# A minibinder against a Devosia VapC toxin

The target is a type II toxin-antitoxin system VapC family toxin from Devosia sp., or possibly one domain of it: MIVVDASVALQWIAPEADGQSEAESVLVVRDLHAPDLLLVEVANALRKKVALGEVKEDQAFAGLRRIGEVLNVATVTADLSYRALELAIEIGHPVYDCVYLALAESLDATIATRDIELTKRFARAGYAHRLEALPVGGTSS

The starting design is a 63-residue minibinder: MGLYSDEEVIRYFDENPEKKRKVAFLAEIRALEFGLNEEEKREEYMRLAHHLYPISLKAEAAQ

Predicted structure:
């Protein structure tokens, strides 16, 4: 099982040349999960890209509407939020990213992210076992 | 030509409908991105399927 963040999911809807193959490999080879917070983060990123003319409106809406068809969206419960706060205090890191770590922990899963600084921060804090190497399957060449 | 026949790739994704749905999702998004007609979208699906087929096989073997 893999928990994906917005940096990965955004590449499915608004691909960039250097991240597209990596994110596509995640999509088709593993069971995918995300907190419902992902939907808001993807929507915000898509709004910015539409404003910059980088993404078409119908592309953005179709991607956001259909993303729940290809991954398991979990409700961020009070219990998940409490655990995310504990992790955020422990690590010294914003709670929003720690929601993803809390979800991965609850599912005994790893996190796929394109955010290198997040990866380094979580690894240093003792959560390297919760990080998925990208690309899955080694075909990003 | 590609490394795999169309028939082999089609069969694999027909046998793995959850993965097929995900490739179809990607093809739909690219069709909207580039204004593809239905034939071009089917060609894009096959290109994606051929690209992702060996990735999926490698991931299964590593399990």
């Amino acid at each position: 099982m893999i928990v994906v963040d917005a940096s990965v999911a955004l590449q499915w809807i608004a691909p960039e040349a250097d991240g597209q193959s990596e994110a596509e490999s995640v999509l088709v080879v593993r069971d995918l999960h995300a907190p419902d917070l992902l939907l808001v983060e993807v929507a915000n990123a898509l709004r910015k890209k539409v404003a910059l003319g980088e993404v078409k409106e119908d592309q953005a809406f179709a991607g956001l509407r259909r993303i729940g068809e290809v991954l398991n969206v979990a409700t961020v419960t009070a219990d998940l939020s409490y655990r995310a706060l504990e992790l955020a205090i422990e690590i010294g890191h914003p709670v929003y990213d720690c929601v993803y770590l809390a979800l991965a922990e609850s599912l005994d899963a790893t996190i796929a992210t394109r955010d290198i600084e997040l990866t380094k921060r979580f690894a240093r804090a003792g959560y390297a076992h919760r990080l998925e190497a990208l690309p899955v399957g080694g075909t990003s060449s | 030509m590609g490394l795999y026949s169309d028939e082999e790739v089609i069969r694999y994704f027909d046998e793995n409908p959850e993965k097929k749905r995900k490739v179809a999702f990607l093809a739909e998004i690219r069709a909207l991105e580039f204004g593809l007609n239905e034939e071009e979208k089917r060609e894009e699906y096959m290109r994606l399927a051929h690209h992702l087929y060996p990735i999926s096989l490698k991931a299964e073997a590593a399990q």

The site is mostly helical. On the target, W12, I13, L27, V28, V29 and V70 offer nonpolar surface, bordered by polar residues such as E24, S25, K56, Q59 and R66. The binder meets it with helices 2 and 3. Every structure and change in binding here comes from computation, not measurement.

## The end of helix 2 and the loop beyond

Step 1 is E33K, and the prediction is that binding stays flat. Both residues touch target Q59 and hydrogen-bond through their backbone to target K56. That bond needs no particular side chain, which may be why reversing the charge is tolerated. E33 stays.

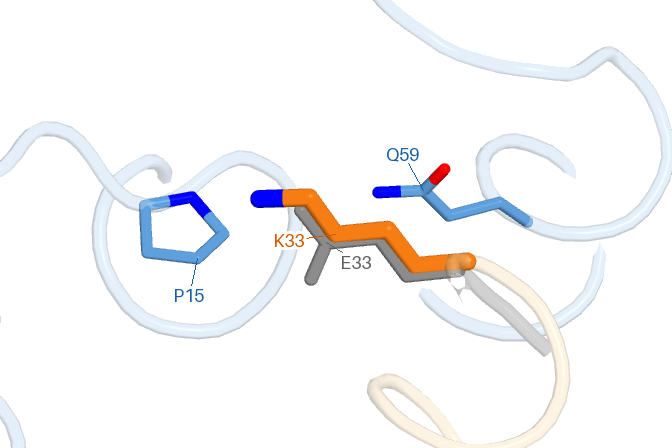
E33K near target P15 and Q59, with the old side chain gray, the new one orange and target residues blue. In every panel, a dashed line is a polar contact in that particular model; the text counts only contacts that most of the models share.

In step 2, the binder with L32D is predicted to fall far short of the best design so far. Leucine lies against target D58 and Q59, and its backbone bonds to target K56. Aspartate trades all this for a salt bridge with target R66, and binder E33 loses its K56 bond too. The new charge pair seems poor compensation for unseating this end of the helix, so L32 stays.

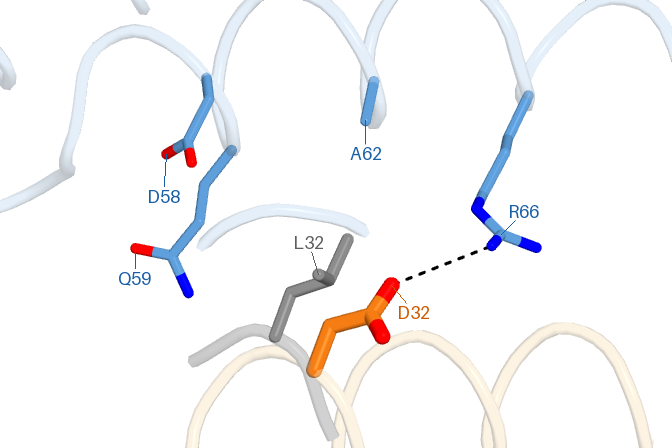
L32D with target D58, Q59, A62 and R66.

Step 3 checks G35W in silico, and it looks like a major downgrade. This loop glycine only grazes target K56, and the tryptophan variant cannot be placed reliably on the target. Perhaps the turn needs glycine's backbone freedom. G35 is kept.

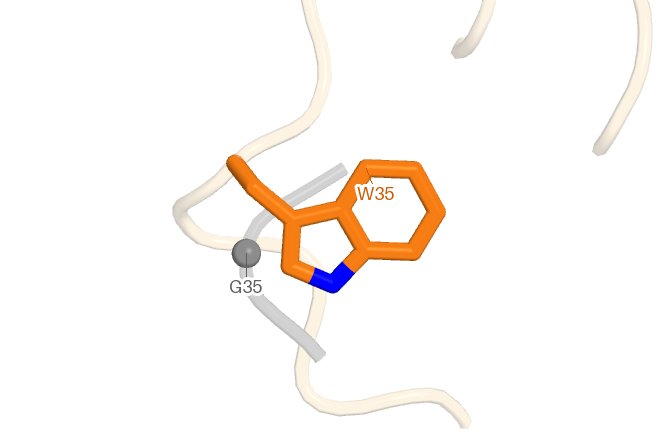
G35W laid onto the earlier design's pose, with no target residue close enough to draw.

## Helix 3 and the middle of helix 2

Step 4's I55K variant is expected to bind about as well as the best design so far. Isoleucine rests against target S25, whereas lysine hydrogen-bonds to target S21 and S25. Such bonds compete with water and may bring little net gain. I55 remains.

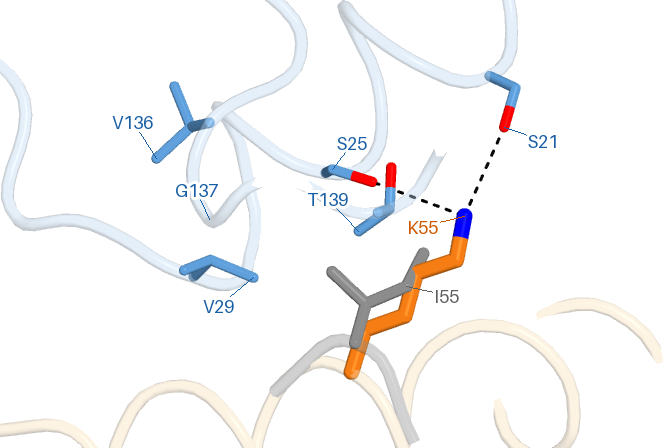
I55K with nearby target residues, including S21, S25 and V29.

In step 5, the F25Q variant's affinity is estimated to be far lower than that of the best design so far. The ring nestles against target L27, V70 and R66, while the glutamine variant yields no trustworthy binding arrangement. A polar amide probably cannot replace this broad hydrophobic contact, and F25 is retained.

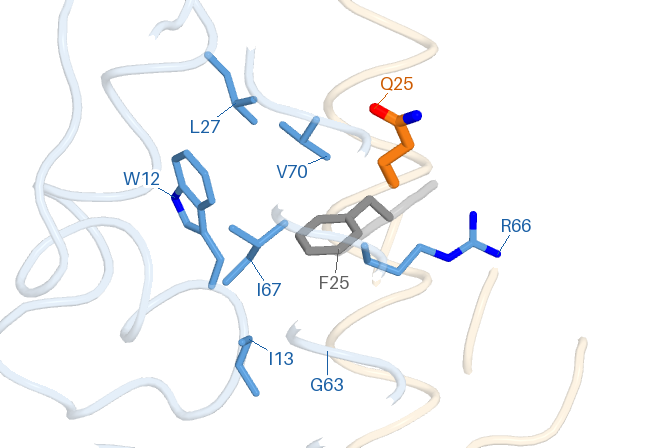
F25Q among target W12, I13, L27, G63, R66, I67 and V70.

For L48K in step 6, the computed call is no real change. Leucine just brushes target E24, while lysine leans on it and forms a salt bridge. However, binder R30 gives up its own bridge to E24 and bonds to the backbone of target I13 instead. One charge pair apparently just replaces another, and L48 stays.

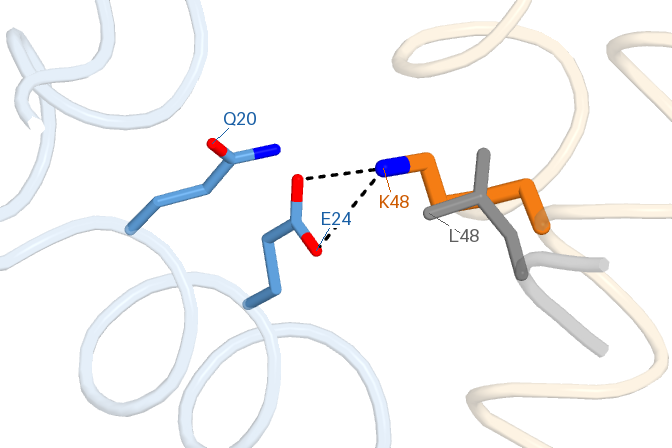
L48K with target Q20 and E24.

In step 7, the binder with L52F is predicted to outbind the best design so far. Phenylalanine keeps leucine's contacts with target E24 and V28 and extends to S25. Binder V23 also meets target V28 and binder F25 reaches target G63, although binder I29 leaves target A62. The larger ring plausibly covers this face of the target helix more fully. L52F is carried forward.

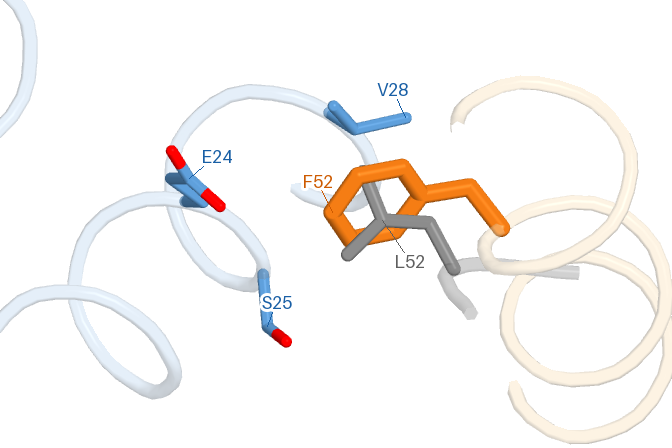
L52F with target E24, S25 and V28.

Step 8 tests P54G computationally, and it looks like a downgrade. Neither residue makes lasting contact with the target, so the contacts offer no explanation. Glycine may loosen helix 3 where proline fixes its shape. P54 is kept.

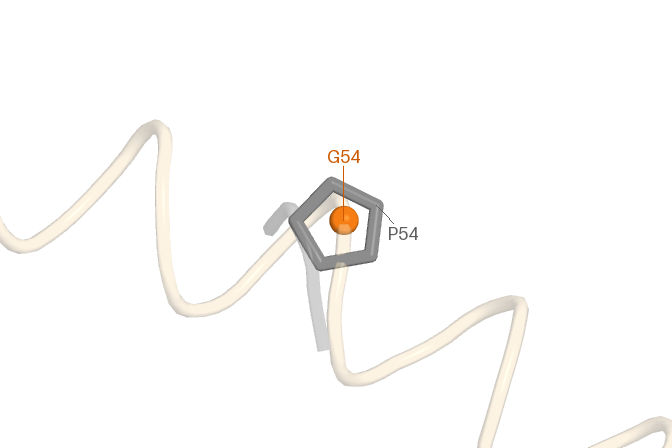
P54G, with no target residue close enough to draw.

## Binder position 22 and the flanks of helix 3

Step 9's K22Q variant is predicted to bind much worse. Lysine lies along target L27, V28 and V70 and hydrogen-bonds to the backbone of target L27 and R30. Glutamine keeps the packing but loses the bonds. This suggests that lysine's charged tip, well suited to backbone carbonyls near a helix end, matters greatly. K22 stays.

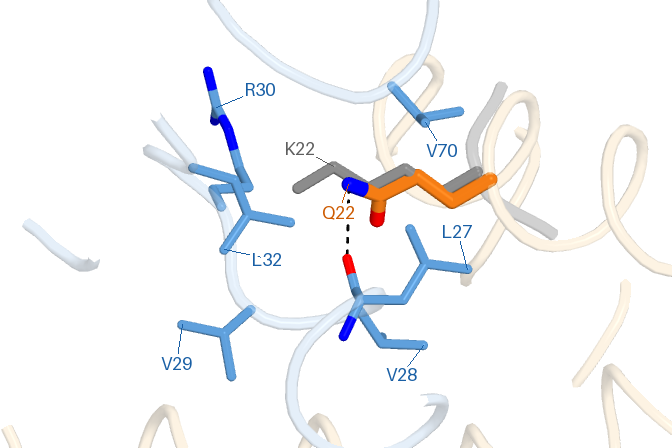
K22Q with target L27, V28, V29, R30, L32 and V70.

In step 10, the I55Y variant's estimated affinity is below that of the best design so far. Isoleucine now only skims target S25 and V29, and tyrosine just skims V29. So small a contact change hardly explains the result, though a rigid ring may fit this edge less easily than isoleucine or a flexible lysine. I55 remains.

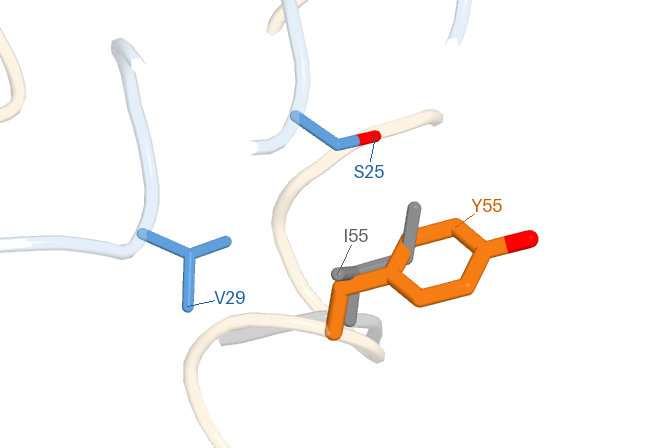
I55Y with target S25 and V29.

The forecast for K41R in step 11 is flat binding. Neither side chain engages the target consistently, and the positive charge is preserved, so there is little reason for a difference. The mutation is not adopted.

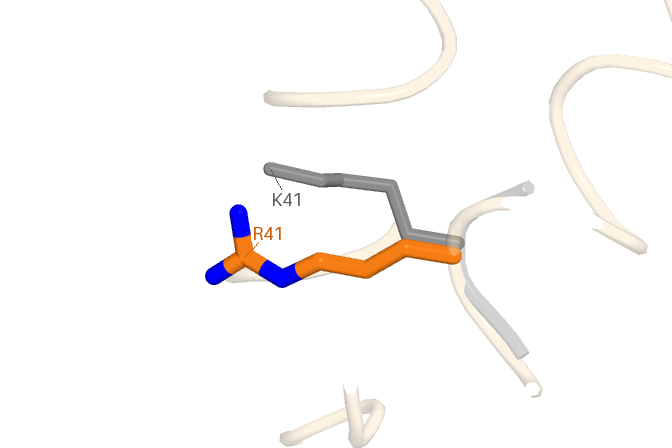
K41R, with no target residue close enough to draw.

In step 12, the binder with K22F is expected to underperform the best design so far. The ring contacts target W12, L27, L32 and V70, but lysine's backbone bonds disappear, as do the contacts of binder positions 22 and 23 with target V28. New hydrophobic packing may soften the loss relative to glutamine without making it up. K22 is retained.

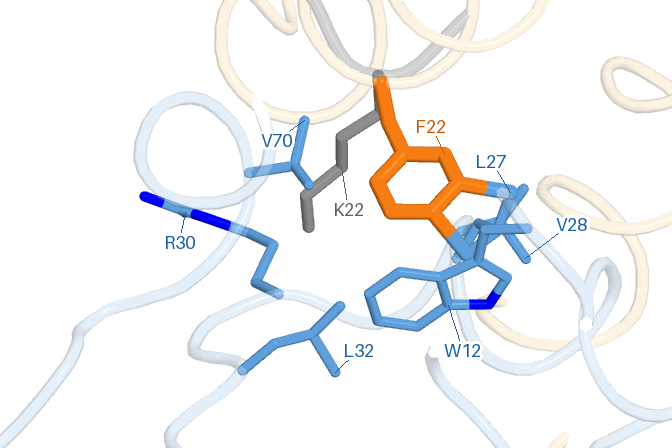
K22F with target W12, L27, V28, R30, L32 and V70.

## Around target E24, V28 and V29

Step 13 models L26I, and it looks like a wash. Isoleucine keeps leucine's contacts with target E24 and L27 but loses target W12, which binder F25 picks up. Neighboring hydrophobic residues seem able to share this surface. L26 stays.

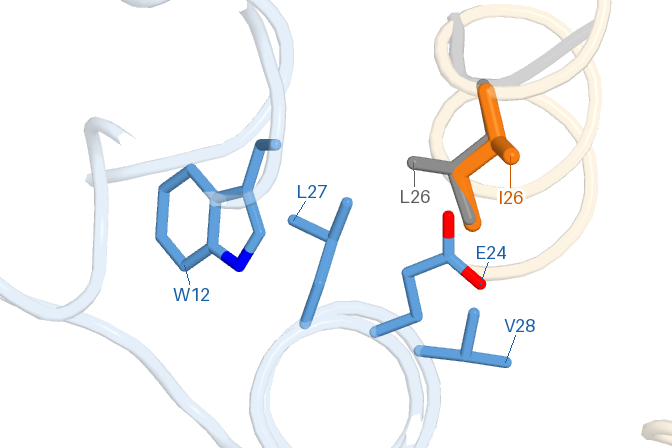
L26I with target W12, E24, L27 and V28.

Step 14's A24L variant is predicted to bind the target better. Neither alanine nor leucine holds a contact with the target, so the interface does not account for the gain. Leucine might improve packing within the binder, but that is conjecture. A24L joins L52F in the best design so far.

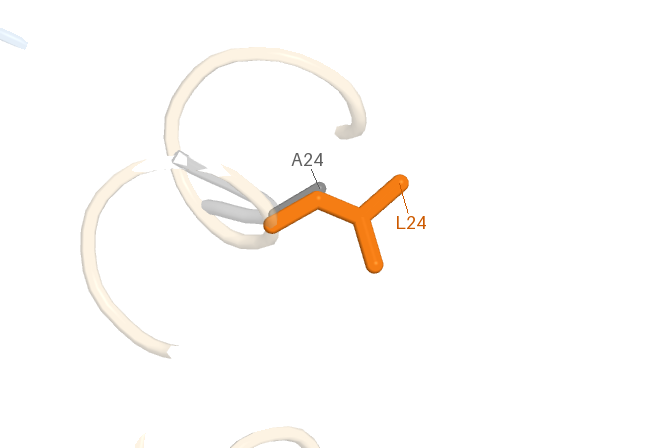
A24L, with no target residue close enough to draw.

In step 15, the S56L variant's affinity is estimated to exceed that of the best design so far. Serine scarcely reaches target V28 and V29, whereas leucine settles against both. Covering these valines with a nonpolar side chain is the likely benefit, even though binder L26 loses touch with target W12. S56L is carried forward.

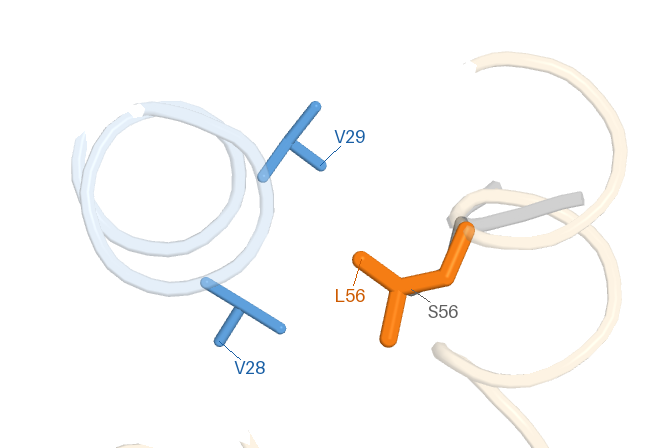
S56L with target V28 and V29.

For K22L in step 16, the computed call is that binding is sharply down. Leucine makes none of lysine's hydrogen bonds and touches only target L27. Binder V23 also leaves target V28, while binder L26 and R30 lose their hold on target E24. As with glutamine and phenylalanine, the missing amino group is the probable cause, and here the disruption spreads along helix 2. K22 stays.

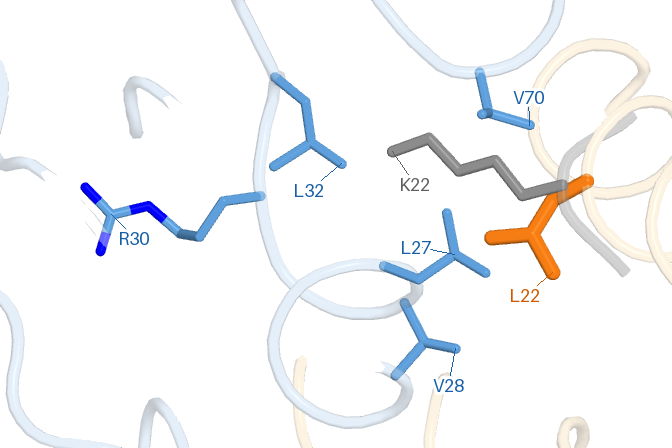
K22L with target L27, V28, R30, L32 and V70.

In step 17, the binder with F52Q is predicted to trail the best design so far. At this stage the ring sits against target E24 and V28. Glutamine keeps V28 and touches and hydrogen-bonds to S25, but lets go of E24. Although binder F25, L26 and I29 gain contacts, the ring's nonpolar coverage appears to be worth more. F52 is kept.

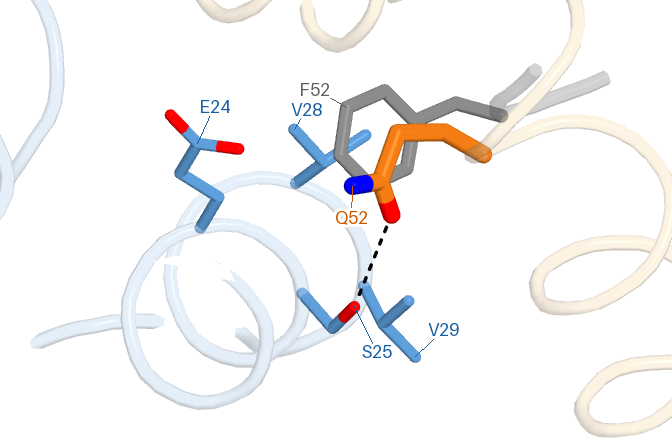
F52Q with target E24, S25, V28 and V29.

## What this target wants

The best design overall is A24L/L52F/S56L, with a confidently modelled interface and predicted binding far better than at the start: MGLYSDEEVIRYFDENPEKKRKVLFLAEIRALEFGLNEEEKREEYMRLAHHFYPILLKAEAAQ

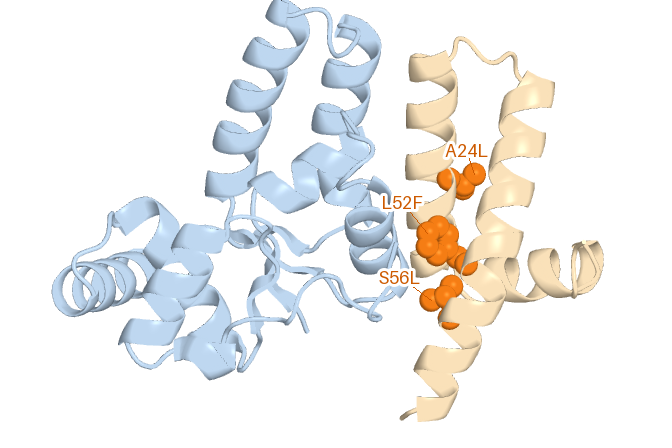
The final complex, with the target pale blue, the binder pale orange and side chains that differ from the start as orange spheres.

On binder helix 2, the predictions favor lysine at 22 to bond with the target backbone at L27 and R30, phenylalanine at 25 against target G63, R66 and V70, and leucine at 32 beside target D58 and Q59. Leucine or isoleucine serves at 26, and leucine is preferred at 24 for reasons the contacts do not reveal. In the final model, binder K19 also bonds to the backbone of target V28 and V29, binder I29 meets target I13, and binder R30 pairs with target E24, though none of these binder residues was varied.

On helix 3, the predictions favor nonpolar bulk over target V28 and V29, with phenylalanine at 52 reaching V28 and leucine at 56 meeting both. Binder positions 33, 48 and 55 tolerate lysine without predicted benefit.

The predictions argue against replacing binder K22, putting glutamine at 25 or 52 or aspartate at 32, adding large rings at 35 or 55, and exchanging P54 for glycine. In these models, a new salt bridge or hydrogen bond is not in itself enough, and the gains at the interface come from covering the target's nonpolar surface while preserving the existing backbone bonds.